# Side-chain preferences of a minibinder against a Bacteroidota thioredoxin

The target is a thioredoxin from Bacteroidota, possibly a single domain of the full protein.

Target sequence: MKYLRTNIQEIETAAELQKIINENENVMVCCGRMGPMCIPVYEIMEELEEEYDNVKFYSMAFDSPESNVIRSAPECRGFMGLPFTMYYKDGKVAKATTSIQSMPQVKANLDEYLS

The binding site centers on the target loop from R33 to M37 and the helix that follows it, which presents I39, P40, E43 and E47. Two further loops, F79 to L82 and S99 to S102, also contribute, along with F62 and F84. The binder is a helical protein of 66 residues.

Starting design: SKKLIKKAFRMNPFYRKILNDEMFGYSDEQIIDKVEEIAKMGPKLAAVVLAAIEENAAEEAEAANQ

Backbone model:
């Protein structure tokens, strides 16, 4: 099993993902690799953890078979790159984005969908 | 500039592989355009991206020598 080398907690199984999104009102999951489009998003999430104490922040390995629930989600249809970033509200996908995101883009989604 | 980025991209096959692995179905031109777009998002974000590209490229080069 590959592990993401970040300070963000890593989800390792599909069952763990389901439990987390059912038990927490607001969850952001960045599904990616340790690559140049993903690393900046993990770093943004690390910086925002204290500011958004109402949101639980996680990563998940894109190349794990356990992340198929994210990779095959209807909200991710047509995505053209990593990471796949999921914003879960009350156990359901409220927003999904593809590829690198800036700090303003992430904050706008947190404010709009996970408030 | 775009011309200089294109030259560097063509001369280093590890950069091409690293970016292509995270940009599904992009042409070389589209990858370069995306890198330029990221550079305009701000210097902090661009620096993190560049550092990650360089670290990944060094890892690929080391693996190729083993």
């Amino acid at each position: 099993m590959k592990y993401l080398r970040t300070n963000i907690q890593e989800i390792e199984t599909a069952a763990e993902l389901q439990k987390i999104i059912n038990e927490n009102e607001n969850v952001m999951v960045c599904c990616g690799r340790m690559g140049p489009m993903c690393i900046p998003v993990y770093e943004i999430m690390e910086e925002l953890e204290e500011e958004y104490d109402n949101v639980k922040f996680y990563s998940m390995a894109f190349d794990s078979p356990e992340s198929n629930v994210i990779r095959s989600a209807p909200e991710c249809r047509g995505f053209m790159g990593l990471p796949f970033t999921m914003y879960y509200k009350d156990g359901k996908v409220a927003k999904a984005t593809t590829s690198i995101q800036s700090m303003p883009q992430v904050k706008a989604n947190l404010d709009e969908y996970l408030s | 500039s775009k011309k200089l980025i294109k030259k560097a991209f063509r001369m280093n096959p590890f950069y091409r592989k690293i970016l292509n692995d995270e940009m599904f179905g992009y042409s070389d031109e589209q990858i370069i355009d995306k890198v330029e777009e990221i550079a305009k998002m701000g210097p902090k974000l661009a620096a993190v991206v560049l550092a990650a590209i360089e670290e990944n490229a060094a890892e690929e080069a080391e693996a190729a020598n083993q």

At the outset, binder helix 2 lies against the central loop, the binder loop after it meets the region around target M80, and helices 3 and 4 reach target I100 and neighboring surfaces. Each variant is made from the best design so far and compared with it. All structures and binding effects described here are computed, and none has been tested experimentally.

## Around the target's central loop

The first variant changes K to M at position 34, I to F at position 38 and A to Y at position 52, and is a far poorer predicted binder than the starting design. Beforehand, binder I38 rests against target M37 and I100, binder A52 sits on target P36, and binder K34 only grazes the target. The larger aromatic rings may not fit these spaces, but the variant cannot be placed reliably on the target, and no single change can be blamed.

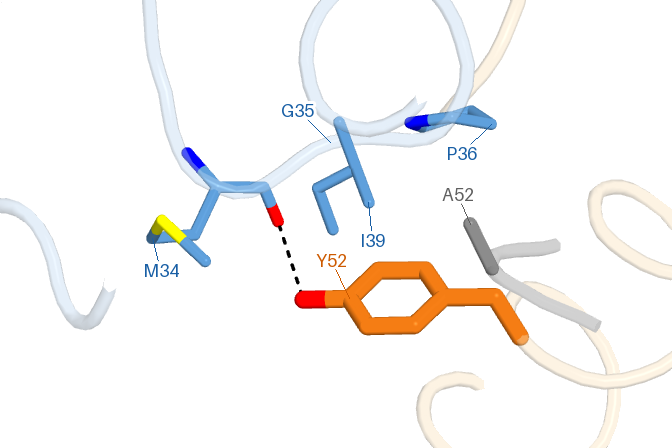
A to Y at binder position 52, with the old side chain in gray, the new one in orange, and target M34, G35, P36 and I39 in blue. Throughout, dashed lines are the polar contacts of just the one model drawn; a bond that most other predictions lack is treated as absent in the text.

Changing D to Q at position 21 leaves predicted binding about the same. This helix 2 residue makes a backbone hydrogen bond to target R33 in both forms, which probably explains why its side chain can lengthen and lose its charge without consequence. The starting design is retained.

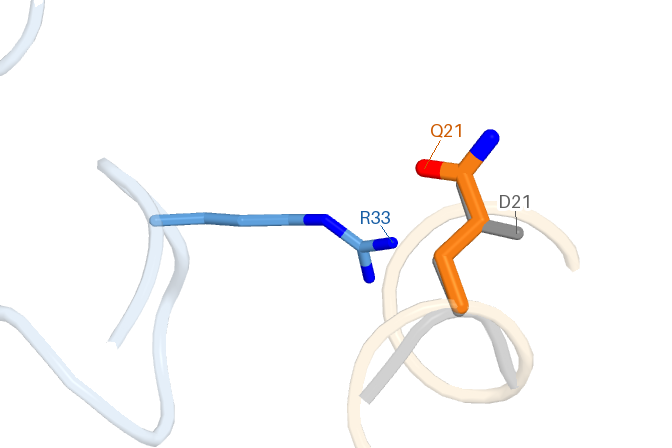
D to Q at binder position 21, beside target R33.

A variant combining E to H at position 22, I to V at position 38 and I to R at position 53 is predicted to destabilize the complex greatly, and is set aside. In the starting design, binder E22 lies against target G35, M37 and L82 and hydrogen bonds to the backbone of M37, while binder I53 covers target P36. Histidine may lose that bond, valine offers less surface to target M37 and I100, and arginine brings charge to a nonpolar contact. These remain inferences, since the variant has no dependable modeled arrangement.

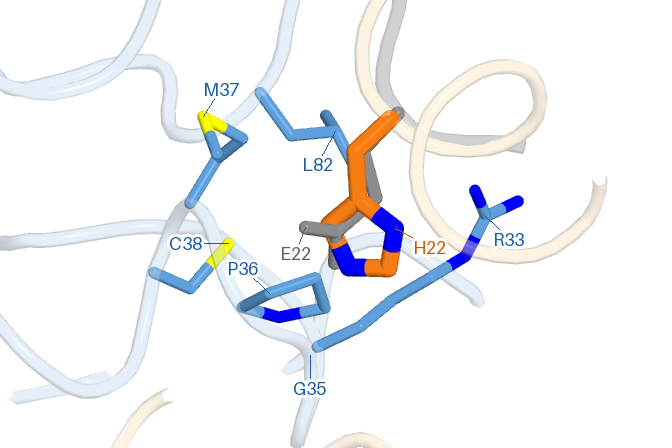
E to H at binder position 22, among target R33, G35, P36, M37 and L82.

The change of V to F at position 49 gives a better predicted binder. On helix 4, valine only just reaches target P36, M37, P40 and I100, whereas phenylalanine settles against P36. Aromatic rings pair well with proline, and the larger side chain plausibly fills space that valine leaves open. Binder K34 also gains contact with target M37, and binder V48 with target I39. This variant becomes the best design so far.

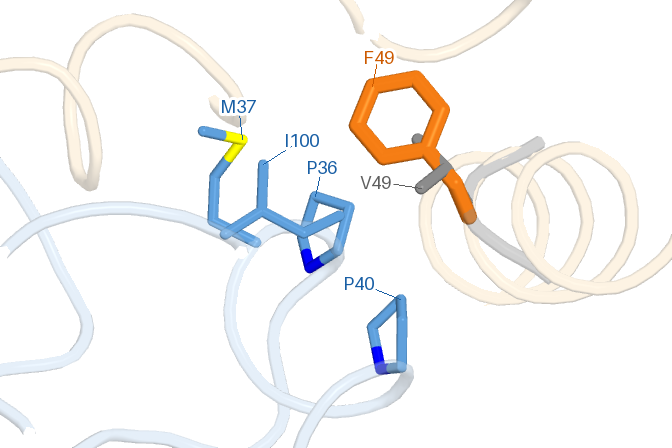
V to F at binder position 49, with target P36, M37, P40 and I100.

## The target helix and the flanking loops

With V to T at position 48, the predicted stability of the complex is essentially unchanged. Threonine resembles valine in shape, preserves the contacts from helix 4 to target I39, P40 and E43, and adds a hydrogen bond to E43. That bond may only repay the cost of taking the hydroxyl group out of water. Valine stays.

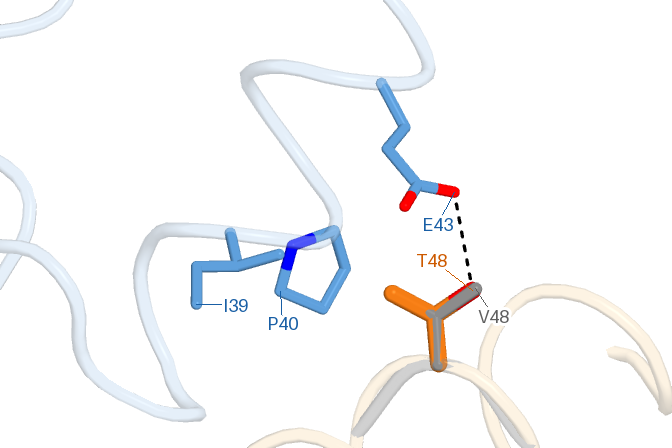
V to T at binder position 48, facing target I39, P40 and E43.

Changing K to H at position 34 yields neither a better nor a poorer predicted binder. This helix 3 residue gives up contact with target M37 for a hydrogen bond to target S99, and the contacts of the binder loop shift a little. The exchange appears to be roughly even and is not carried forward.

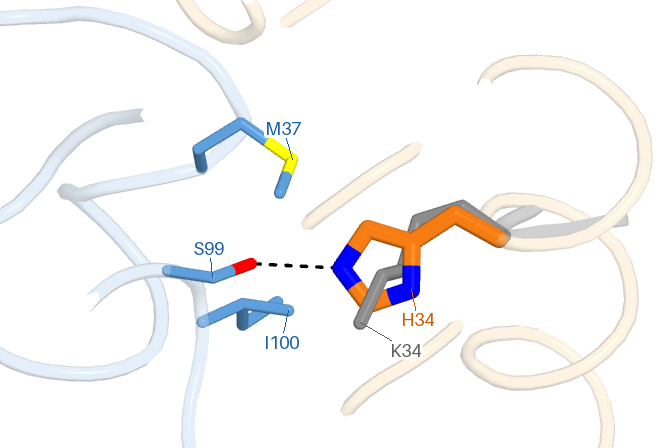
K to H at binder position 34, near target M37, S99 and I100.

Together, E to K at position 22, Y to M at position 26 and V to D at position 48 make a far poorer predicted binder. Binder K22 touches target G35 and P36 but lacks the hydrogen bonds that glutamate makes with target M37 and L82. Binder M26 scarcely reaches target M80, on which tyrosine rests, and binder D48 places a negative charge close to target E43. Backbone hydrogen bonds to target R33 and M80 also disappear. Lost bonds and charge repulsion could both contribute, and none of the changes is kept.

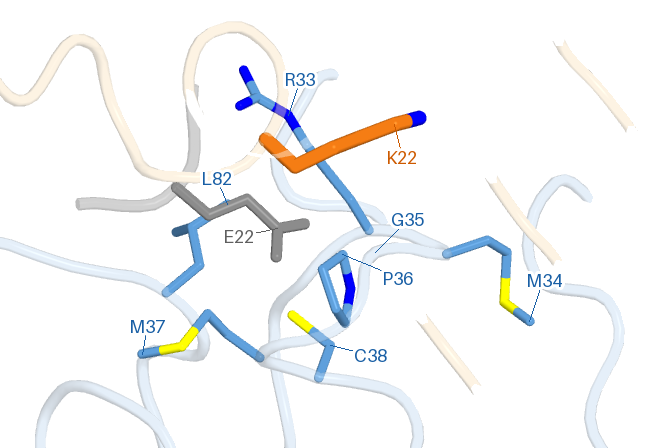
E to K at binder position 22, alongside target R33 through C38 and L82.

The change of K to N at position 44 has no appreciable effect on predicted binding. Lysine on helix 4 forms a salt bridge with target E47, while asparagine makes no lasting contact. The bridge seems to be worth little, as is common when water competes for charged groups. The best design so far keeps its lysine.

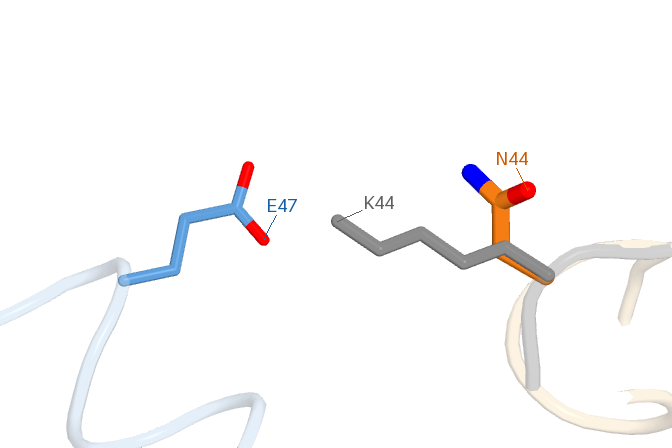
K to N at binder position 44, opposite target E47.

## The surface of target P36

Changing I to L at position 53 is predicted to stabilize the complex. Both side chains reach from helix 4 to target P36, but leucine branches farther from the backbone, so it may fit the ring better, and it generally favors a helix more. Elsewhere, binder G25 gains a backbone hydrogen bond with target M80, and binder F24 loses contact with target F62. The same shifts accompany histidine at position 34 without benefit, so they are unlikely to explain the gain alone. L53 joins F49 in the best design so far.

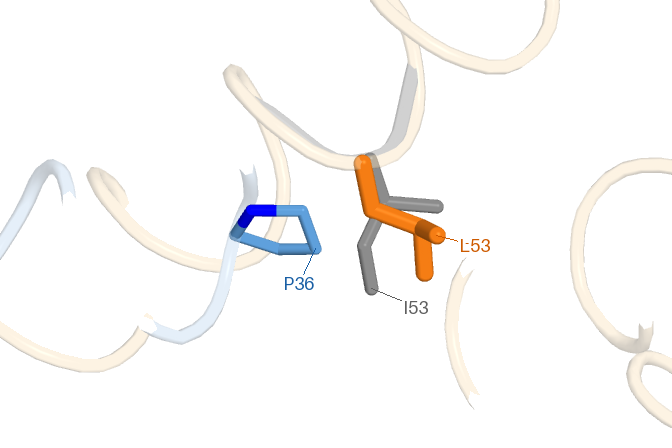
I to L at binder position 53, next to target P36.

A variant with I to V at position 18 is a comparable predicted binder and is not adopted. Valine on helix 2 still meets target P36, suggesting that the extra carbon of isoleucine is dispensable for this contact.

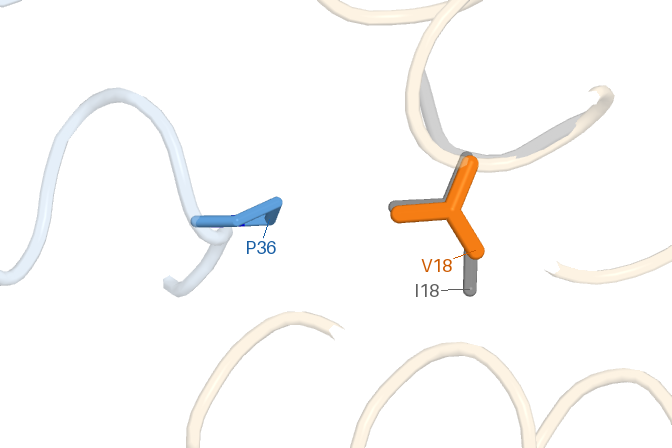
I to V at binder position 18, beside target P36.

The change of F to Y at position 49 is predicted neither to stabilize nor to destabilize the complex. In the best design so far, phenylalanine lies against both target P36 and M37, and tyrosine does likewise. The shared ring appears to be what matters, with the hydroxyl simply tolerated. Phenylalanine is retained.

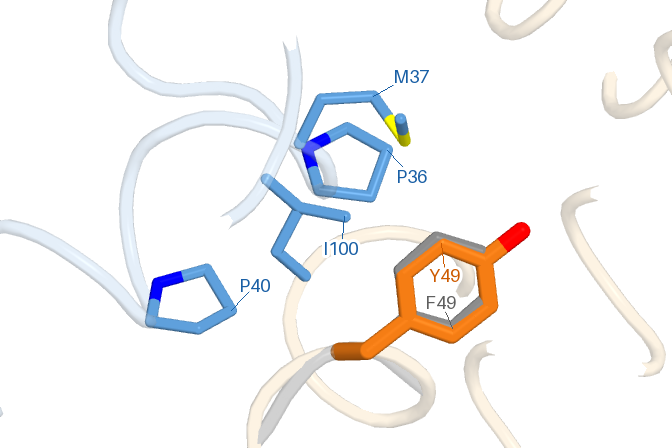
F to Y at binder position 49, with target P36, M37, P40 and I100.

## Across the target's loops

With Y to K at position 26, predicted binding stays level. Lysine in the binder loop maintains the contact that tyrosine makes with target M80 and adds a hydrogen bond to its backbone. However, binder F24 loses its own backbone bond to M80, and binder D21 loses its bond to target R33. Gains and losses may cancel, and the change is not kept.

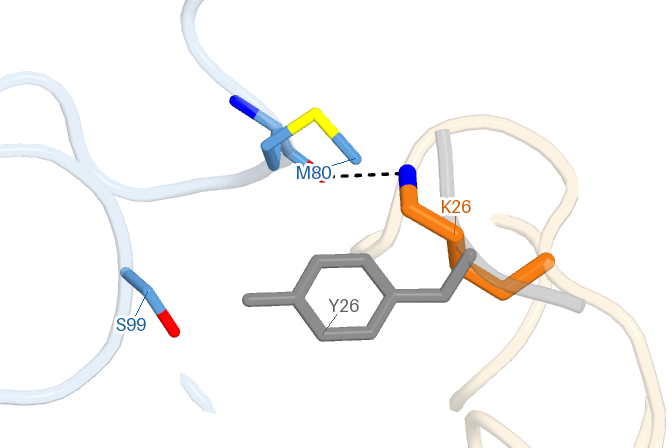
Y to K at binder position 26, near target M80 and S99.

Changing K to G at position 44 produces a similar predicted binder, so lysine remains. The salt bridge to target E47 disappears, and glycine makes no stable contact in its place. Taken with the asparagine variant, this suggests that the charge pair contributes little.

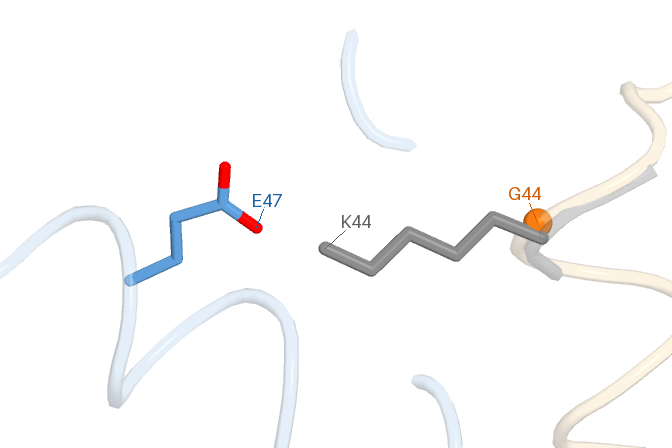
K to G at binder position 44, opposite target E47.

The change of E to D at position 22 leaves the modeled complex about as stable as before. The shorter side chain loses the hydrogen bond to the backbone of target M37 but forms a salt bridge with target R33. Contact with M37 and the backbone pairing with target L82 both survive. An acidic residue thus seems to have alternative ways of engaging this loop, although glutamate is the one carried forward.

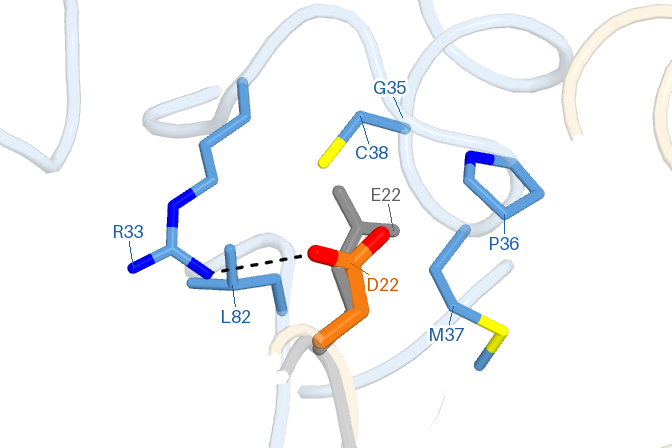
E to D at binder position 22, among target R33, G35, P36, M37 and L82.

A change of K to E at position 34 makes little difference to predicted binding and is not retained. Lysine lies against target M37, whereas glutamate only brushes M37 and I100, and binder Y26 picks up a hydrogen bond to target S99. Since lysine, histidine and glutamate fare alike, the target appears to have no firm charge preference here.

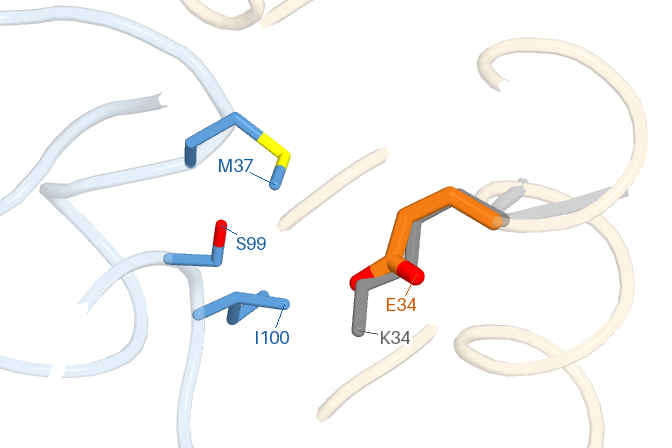
K to E at binder position 34, near target M37, S99 and I100.

Changing L to E at position 45 gives a roughly equivalent predicted binder. Leucine on helix 4 contacts target P40, I100 and S102. Of these, glutamate keeps only S102, but it adds a hydrogen bond to the backbone of target M103, while binder M41 comes against I100. The new interactions may offset the lost nonpolar contact. Leucine stays in place.

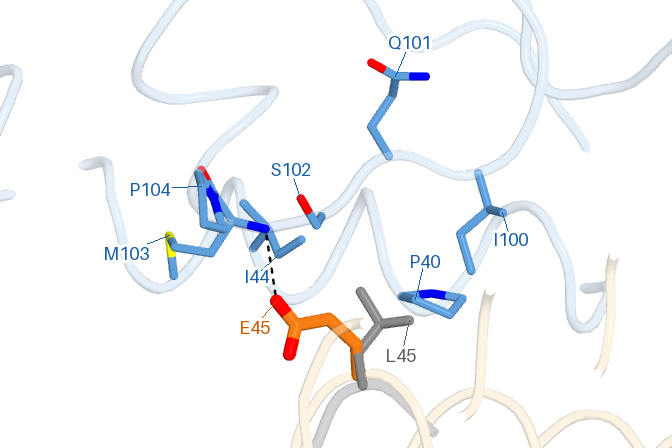
L to E at binder position 45, with target P40, I44 and I100 through P104.

The combination of F to P at position 24, L to I at position 53 and N to E at position 56 is predicted to destabilize the complex, and is dropped. Binder F24 nestles among target F79, M80, G81, L82 and F84 and shares a backbone hydrogen bond with M80. Proline, which has neither an aromatic ring nor a backbone NH, merely touches M80. Binder E56 loses the hydrogen bond that asparagine makes to the backbone of target M34. Binder I53 still meets target P36 but undoes an earlier favorable change, so the decline cannot be assigned to proline alone.

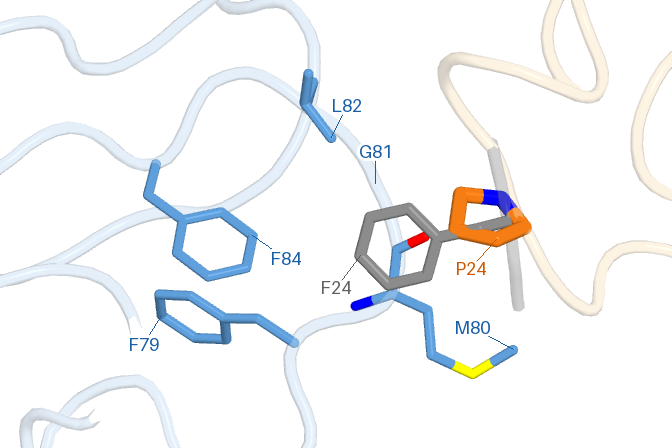
F to P at binder position 24, beside target F79, M80, G81, L82 and F84.

A variant carrying E to K at position 22, F to V at position 24 and K to I at position 34 is a far poorer predicted binder and is rejected. Binder K22 holds none of the contacts that glutamate makes with target G35, M37 and L82, and binder V24 reaches only target M80. Binder I34 preserves the contact with target M37. The likeliest causes are a positive charge near target R33 and the missing aromatic ring, though their shares cannot be separated.

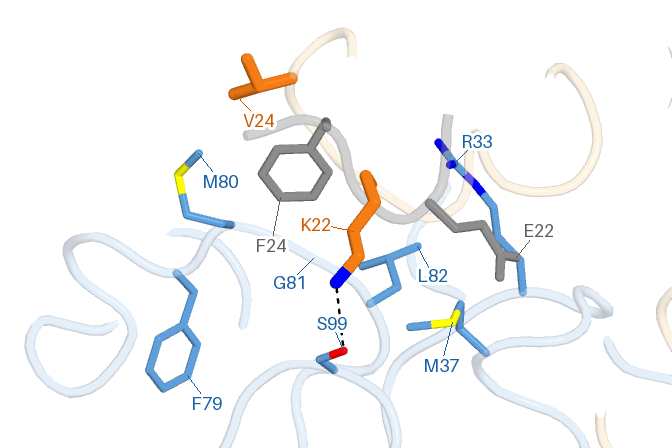
E to K at binder position 22 and F to V at position 24, with target R33, M37, F79 through L82 and S99.

Changing R to M at position 16, I to V at position 18 and A to L at position 39 gives a better predicted binder, and all three changes are kept. Positions 16 in helix 2 and 39 in helix 3 have no persistent target contact before or after. Binder V18 stays on target P36 and is neutral when introduced alone. Binder L19 gains contact with target P36 and M37, while binder F49 loses M37. Altered packing within the binder may adjust how its helices meet the target, but the contacts of the changed residues do not explain the gain.

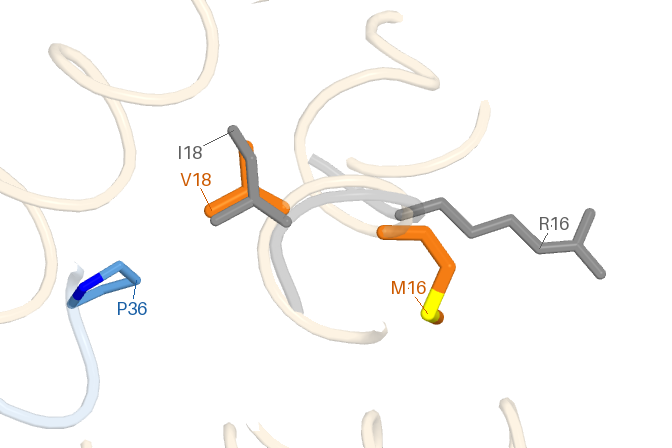
I to V at binder position 18 and R to M at position 16, with target P36.

## The interface as a whole

The best design overall carries M16, V18, L39, F49 and L53, and is a far better predicted binder than the starting design.

Final design: SKKLIKKAFRMNPFYMKVLNDEMFGYSDEQIIDKVEEILKMGPKLAAVFLAALEENAAEEAEAANQ

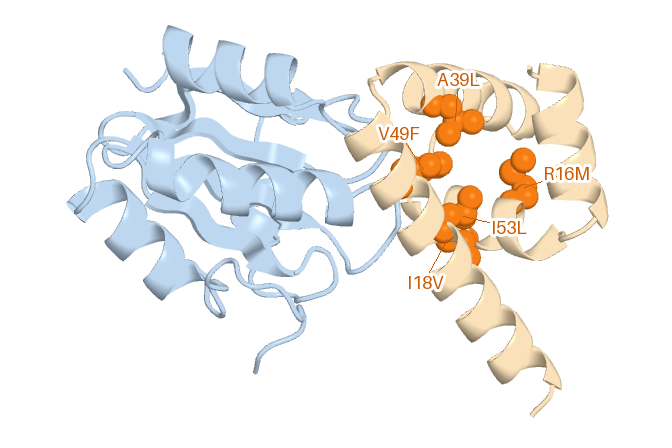
The final complex, with the target in pale blue, the binder in pale orange, and side chains that differ from the start as orange spheres.

The predictions favor a close, nonpolar enclosure of target P36 and M37, built from binder positions 18, 19, 23, 38, 49, 52 and 53. The clearest preferences, each shown by a single change, are an aromatic ring over valine at position 49 and leucine over isoleucine at position 53. Beside this patch, the better designs have an acidic residue at position 22 against the central loop and phenylalanine at position 24 against target M80 to F84. They also keep hydrogen bonds to the target backbone, including the one from binder N56. The case for these residues rests mainly on combined changes and is less certain.

Binder positions 21, 26, 34, 44, 45 and 48 each tolerate at least one substitution, and a new hydrogen bond from position 26, 34, 45 or 48 brings no net predicted gain. The poorer variants suggest avoiding lysine or histidine at position 22, small side chains at 24, bulky rings at 38 and 52, arginine at 53, and an acid at 48 next to target E43, although none of these is examined alone. Overall, the predictions favor refining the nonpolar fit around target P36 while preserving the hydrogen bonds to the target's loops.